A surface that mixes hydrophobic strands with a charged helix poses two problems at once: a binder must cover the nonpolar side chains and also accommodate charges of both signs. Such was the site on this cytoplasmic protein from Bacteria candidate phyla. Its strands presented Met33, Ile51, Leu63 and Phe67, while its helical portion carried Arg91, Glu95 and Arg98 alongside Leu99.

Target sequence: MSSMNPADLKMDAASLYREEVYTDRKIGTIRVMTPVTALGGPDSSRPVVYIGETQLLTSGGLLPLAFQIEAATLAEAVEKFAAGASEAVERTRREIERLHREASSSIITPDRIPGGFDPMGGPGGMPPGGKIRLR

The binder was a 120-residue nanobody, numbered here sequentially rather than by an antibody convention.

Starting sequence: QVQLQESGGGLVQAGGSLRLSCAASGSNFFINNMDWDRQAPGKQRELVATIFPKGFTLYADSVKGRFTISRDNAKNTVYLQMNSLKPEDTAVYYCNAEIFELDGKERDYWGQGTQVTVSS

Here is the predicted structure of the unmutated complex.
């Protein structure tokens, strides 16, 4: 895997960003990538990028997730974090199911997605009949 | 514009090994997740392996222990080392990447595919 060829270690001066990392030390992290020129000044030819980071607890441990947040300011990125994180978690959960379901029979089984979004109920909600039901 | 190019496919005997590569090229992009999928004749495309930016990996049960996904972020390249190949692994293998910060382009890109044929 890793290459130790010196040419492979050349930093690309045209792709520089100043990274600022913000975290609430609980839910996650927002990385703000501000494009800069090789002299460190603003590079208006490239957009500022907001990347959210969170973790999903799986049976195999904590899985780090990253997702892009479309925002013009840090405040907007913070506001949109929950929606972006929820989407990333759901996409990852479906991916994990695809990886395991492809080894399963054609029989559809009840599906309980751990630690995440439940379409049958909102936060703290229960489906009719009390218990989580088949999707 | 980002382009993905797979390589490394071919014909191999059962029990043999192949290493697939997928190189991303273009400007002004960051690669988030990269996947290998495969599609056998008459079957739907299936996810084989996923690698996240920090190196966390997920594998389909059918390939776990035999296939290893890895990435070289400096080269924007993902690899699939396939060992102990079986005839059931015969398929076209596709590289997929989730990419951030494209000029209004799609977030998911696919390569053209590379054929892997495992003879018994």
């Amino acid at each position: 895997m890793s290459s130790m060829n010196p040419a492979d270690l050349k930093m690309d001066a045209a792709s520089l960003y100043r990274e600022e990392v913000y975290t609430d030390r609980k839910i996650g992290t927002i990385r703000v990538m501000t494009p800069v020129t090789a002299l460190g000044g603003p590079d208006s030819s490239r957009p500022v990028v907001y990347i959210g980071e969170t973790q999903l607890l799986t049976s195999g441990g904590l899985l780090p997730l990253a997702f892009q947040i479309e925002a013009a300011t840090l405040a907007e990125a913070v506001e949109k974090f929950a929606a972006g994180a929820s989407e990333a978690v759901e996409r990852t959960r479906r991916e994990i199911e695809r990886l395991h379901r492809e080894a399963s029979s054609s029989i559809i089984t009840p599906d309980r997605i751990p630690g995440g979004f439940d379409p049958m109920g909102g936060p703290g909600g229960m489906p009719p009949g009390g218990k989580i039901r088949l999707r | 514009q980002v382009q993905l190019q797979e390589s490394g496919g071919g014909l191999v005997q059962a029990g043999g090994s192949l290493r697939l590569s997928c190189a991303a090229s273009g400007s002004n992009f960051f690669i988030n997740n990269m996947d290998w999928d495969r599609q056998a004749p008459g079957k739907q495309r299936e996810l084989v392996a996923t690698i996240f930016p920090k190196g966390f990996t997920l594998y389909a049960d059918s390939v776990k222990g035999r296939f290893t996904i890895s990435r070289d972020n400096a080269k924007n390249t993902v690899y699939l080392q396939m060992n102990s190949l079986k005839p059931e692994d015969t398929a076209v293998y596709y590289c997929n990447a989730e990419i951030f910060e494209l000029d209004g382009k799609e977030r998911d890109y696919w390569g053209q595919g590379t054929q892997v044929t495992v003879s018994s």

All structures and binding effects were calculated, and only experiments could confirm them. Each candidate carried substitutions in the binder and was compared with the template, the best design up to that point.

The N28T substitution in CDR1 sharply decreased predicted affinity. Asn28 had only grazed the target's Arg46, yet with threonine the nanobody could not be placed reliably. So slight a contact did not explain the loss.

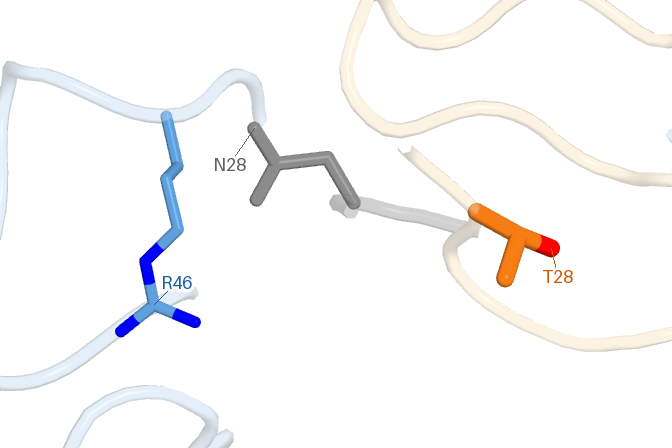
N28T near target Arg46, with the old side chain in gray, the new one in orange and target residues in blue. In every panel, a dashed line is a polar contact in that particular model; the text follows the consensus of the predictions, so the two can differ.

A candidate combining F56Y and F100I scored far below the template. In CDR2, Phe56 had rested on the target's Leu63 and Pro64; in CDR3, Phe100 had packed against target Ile51, Phe67 and Gln68. One nonpolar contact received a hydroxyl and the other lost its ring. No dependable complex emerged, and the two effects could not be separated.

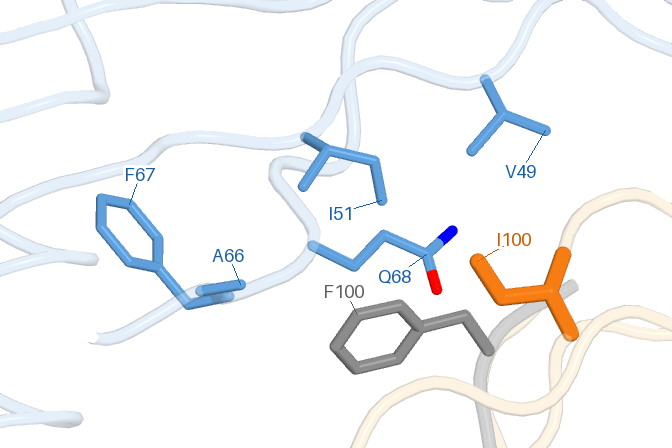
F100I with target Val49, Ile51, Ala66, Phe67 and Gln68.

F100L alone was predicted to diminish binding greatly, leaving the binding mode uncertain. Leucine is hydrophobic but smaller and branched, which suggested that the patch around target Ile51 and Phe67 needed the broad, flat face of phenylalanine.

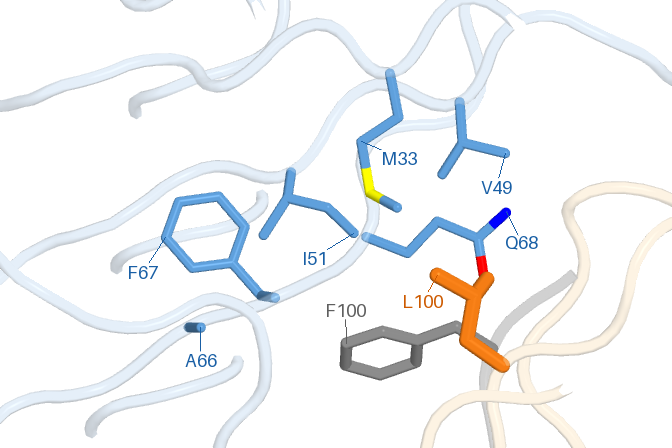
F100L with target Met33, Val49, Ile51, Ala66, Phe67 and Gln68.

R107G, in CDR3, gave a poorer predicted binder. Neither residue held a steady target contact, but the nanobody shifted: its Phe30 left target Tyr17 and Met33, its Glu46 moved away from the like charge of target Glu102, and its Leu47 met target Arg98. Glycine may have loosened the loop.

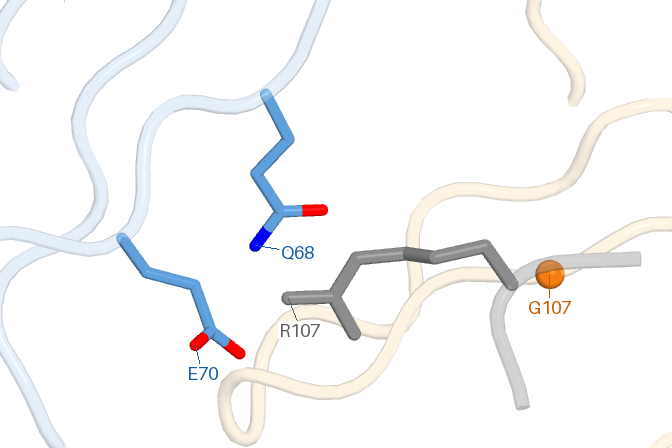
R107G near target Gln68 and Glu70.

With R107H, predicted affinity was essentially unchanged, and the template was retained. Histidine likewise made no lasting contact, while the binder's Phe56 lost target Pro64 and the same glutamate pair separated. The position apparently needed no full positive charge, though some side chain seemed useful.

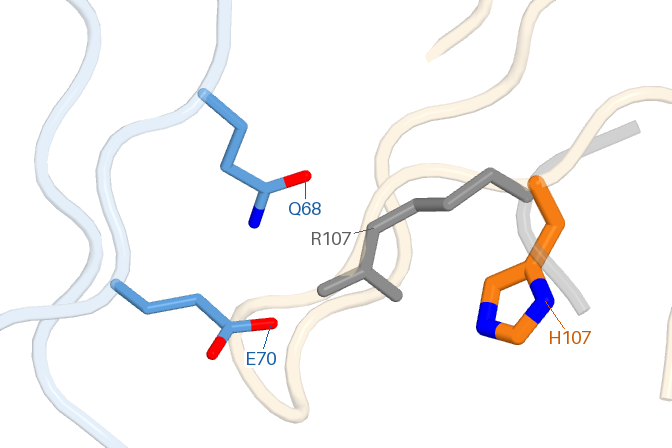
R107H near target Gln68 and Glu70.

Together, T50Y and F100D were computed to be strongly unfavorable, with no credible docked arrangement. Thr50 in CDR2 had packed against and hydrogen-bonded to target Glu95, where tyrosine may have been too bulky. Aspartate, meanwhile, replaced the Phe100 ring with a charge that is costly to bury. Either could have been responsible.

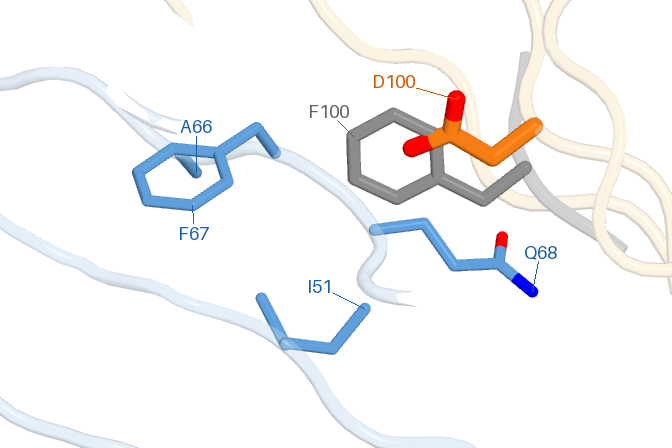
F100D with target Ile51, Ala66, Phe67 and Gln68.

Predicted affinity fell steeply with E98W. Glu98 in CDR3 had formed a salt bridge with the target's helical Arg91. Tryptophan removed the complementary charge and added bulk, either of which might explain why the modelled complex became unreliable.

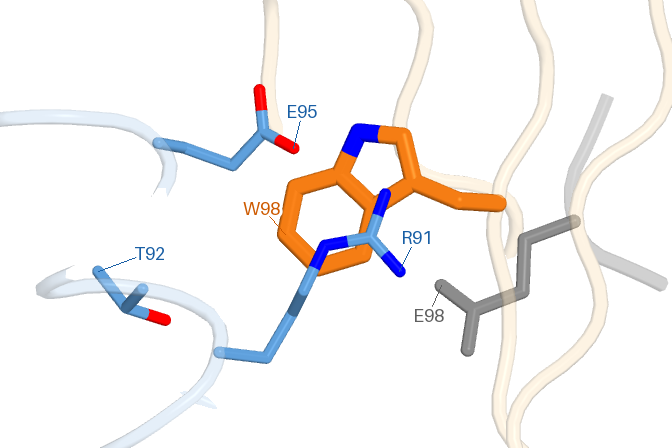
E98W with target Arg91, Thr92 and Glu95.

The N32R candidate was a much poorer predicted binder. Asn32 in CDR1 had hydrogen-bonded to the backbone of target Ala66, and arginine yielded no well-defined placement. A short amide probably suited the close approach to this strand better than a long, charged side chain.

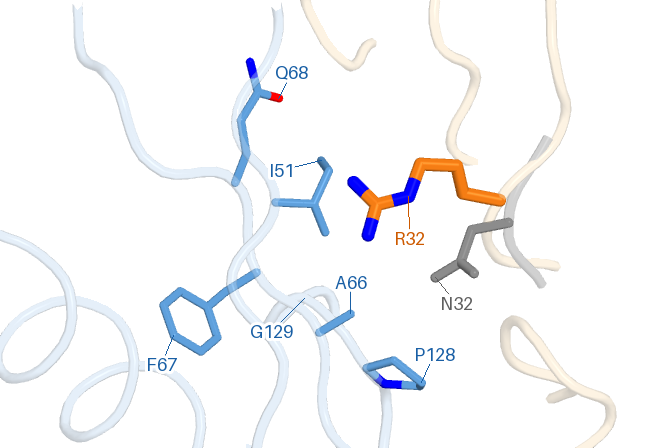
N32R with target Ile51, Ala66, Phe67 and Gln68.

Pairing Y59K with F100K was predicted to weaken binding severely, and the nanobody's position was unresolved. Tyr59 in CDR2 had only brushed target Leu99, whereas Phe100 had covered the Ile51 and Phe67 patch. A cost for putting lysine there would fit the other Phe100 variants, although Y59K may have contributed.

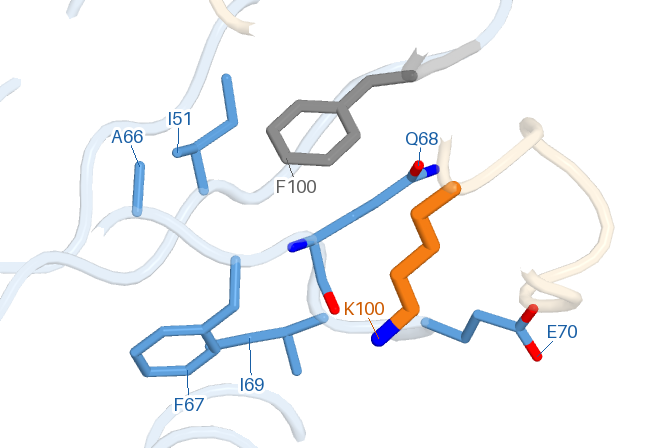
F100K, laid onto the template's pose, with target Ile51, Ala66, Phe67, Gln68 and Glu70.

N28G scored below the template and also left the docking in doubt. Again, the faint contact with target Arg46 offered little explanation. Since neither glycine nor threonine could replace it, asparagine may have helped to shape CDR1.

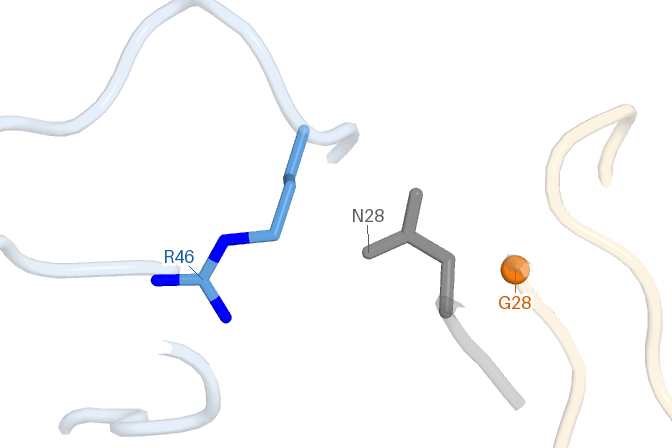
N28G near target Arg46.

G55D, in CDR2, increased predicted affinity and became the template. Like the glycine, the aspartate had no steady target contact. Elsewhere, however, the binder's Leu47, Phe52 and Lys54 gained packing against target Arg98, Thr92 and Pro64, respectively, and its Glu46 drew away from target Glu102. The benefit was probably indirect, perhaps through a better-seated loop.

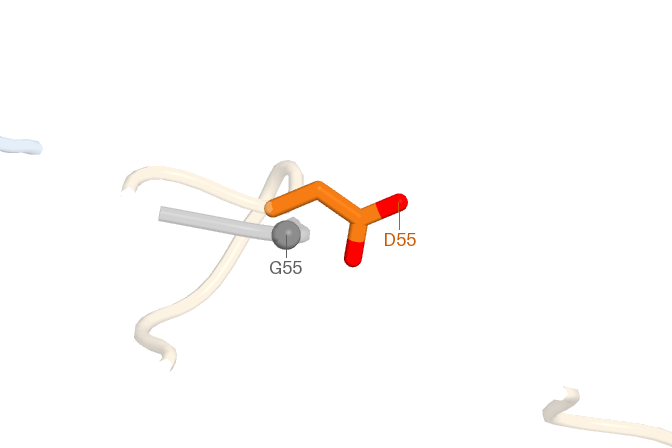
G55D, with no target residue close enough to be drawn.

On this background, F52W with P53E scored far lower. Phe52 had packed against target Leu63, Leu65 and Thr92, with Pro53 lightly touching target Pro64 and Ala66. No trustworthy complex was obtained. The larger ring may have crowded the site, or exchanging rigid proline for charged glutamate may have disturbed CDR2.

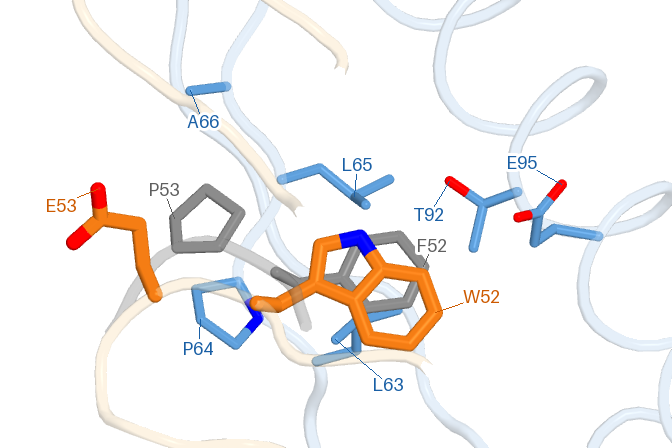
F52W and P53E with target Leu63, Pro64, Leu65, Ala66, Thr92 and Glu95.

F30I and Y59F together were predicted to boost binding, and both were carried forward. Ile30 kept the contact with target Met33 but gave up the one Phe30 had made with Tyr17. Phe59, lacking the tyrosine hydroxyl, remained marginal, skimming target Leu99 and now His100. The binder's Leu102 gained target Val49, while its Phe52 lost Leu65. Hydrophobic repacking was a plausible cause, but neither substitution could be credited alone.

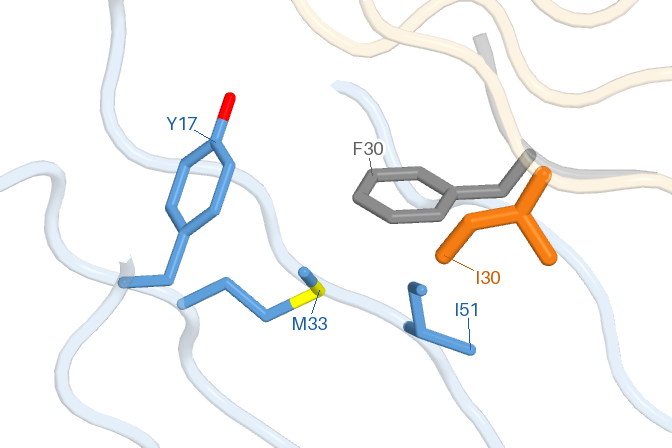
F30I with target Tyr17, Met33 and Ile51.

E106Q, in CDR3, was computed to be favorable and joined the template. Glu106 had already hydrogen-bonded to the backbone of target Gln68. Gln106 preserved that interaction and added a bond to the same residue through its own backbone. A neutral amide can both donate and accept hydrogen bonds and is easier to desolvate than a carboxylate, which may have suited this strand.

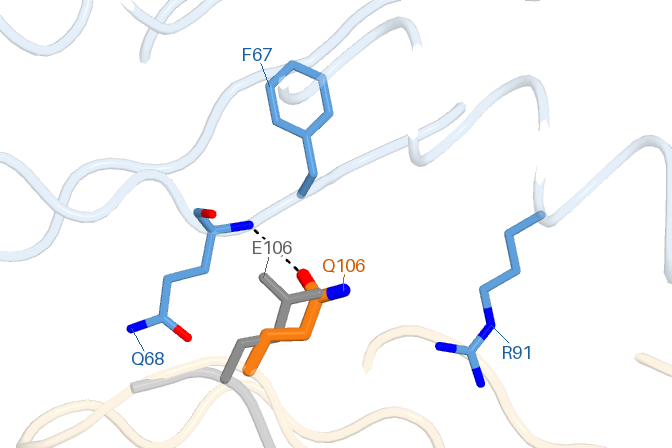
E106Q with target Phe67, Gln68 and Arg91.

D35L scored level with the template and was not adopted. Asp35 in CDR1 had lain near the like charge of target Glu95. Leucine removed that pairing but scarcely reached the glutamate, while the binder's Phe52 and Phe56 picked up target Leu65 and Gly60, respectively. The repulsion may have been mild, or its relief offset by placing a nonpolar group beside a charge.

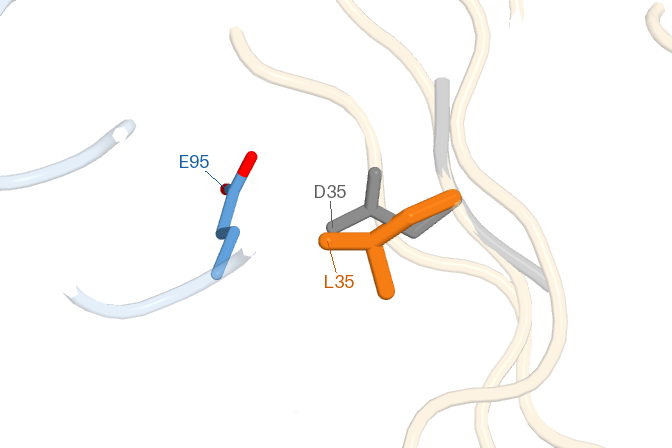
D35L with target Glu95.

Predicted affinity decreased with G104T. Gly104 in CDR3 had hydrogen-bonded through its backbone to target Gln68, which threonine only grazed; a new contact between the binder's Phe56 and target Gly60 did not compensate. The loop probably needed a backbone conformation that is easy for glycine and awkward for a β-branched residue.

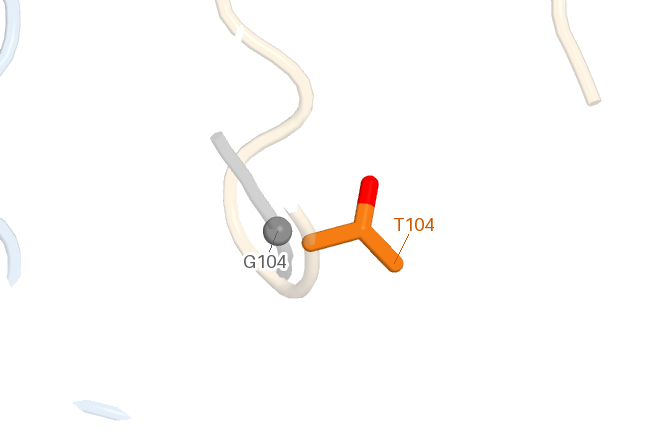
G104T, with no target residue close enough to be drawn.

The best design therefore carried F30I, G55D, Y59F and E106Q. It scored far above the starting nanobody, and its interface was modelled with confidence.

Final sequence: QVQLQESGGGLVQAGGSLRLSCAASGSNFIINNMDWDRQAPGKQRELVATIFPKDFTLFADSVKGRFTISRDNAKNTVYLQMNSLKPEDTAVYYCNAEIFELDGKQRDYWGQGTQVTVSS

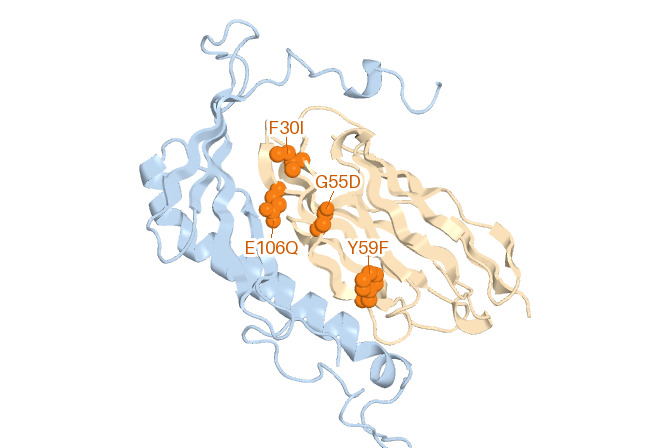
The final complex, with the target in pale blue, the binder in pale orange and the side chains that differ from the start as orange spheres.

Overall, the predictions favored hydrophobic cover for the target's strands: binder Phe100 on Ile51 and Phe67, Phe52 and Phe56 around Leu63, and the aliphatic Ile30 and Leu102 on Met33. They also favored compact, neutral hydrogen-bonding partners, with binder Asn32 at the backbone of Ala66, and Gln106 and the backbones of Glu101 and Gly104 at Gln68. Binder Asn28, which bonded to target Tyr17 in the final model, was best retained, and aspartate was preferred to glycine at binder position 55.

Along the helix, the favored design met target Arg91 with Glu98 and Asp108, target Arg98 with Asp37, and target Leu99 with Leu47 and Leu58. The predictions argued against smaller or charged replacements for Phe100, tryptophan at binder position 98, arginine at 32, glycine at 107 and threonine at 104. Removing the like charge opposite target Glu95 brought no computed advantage.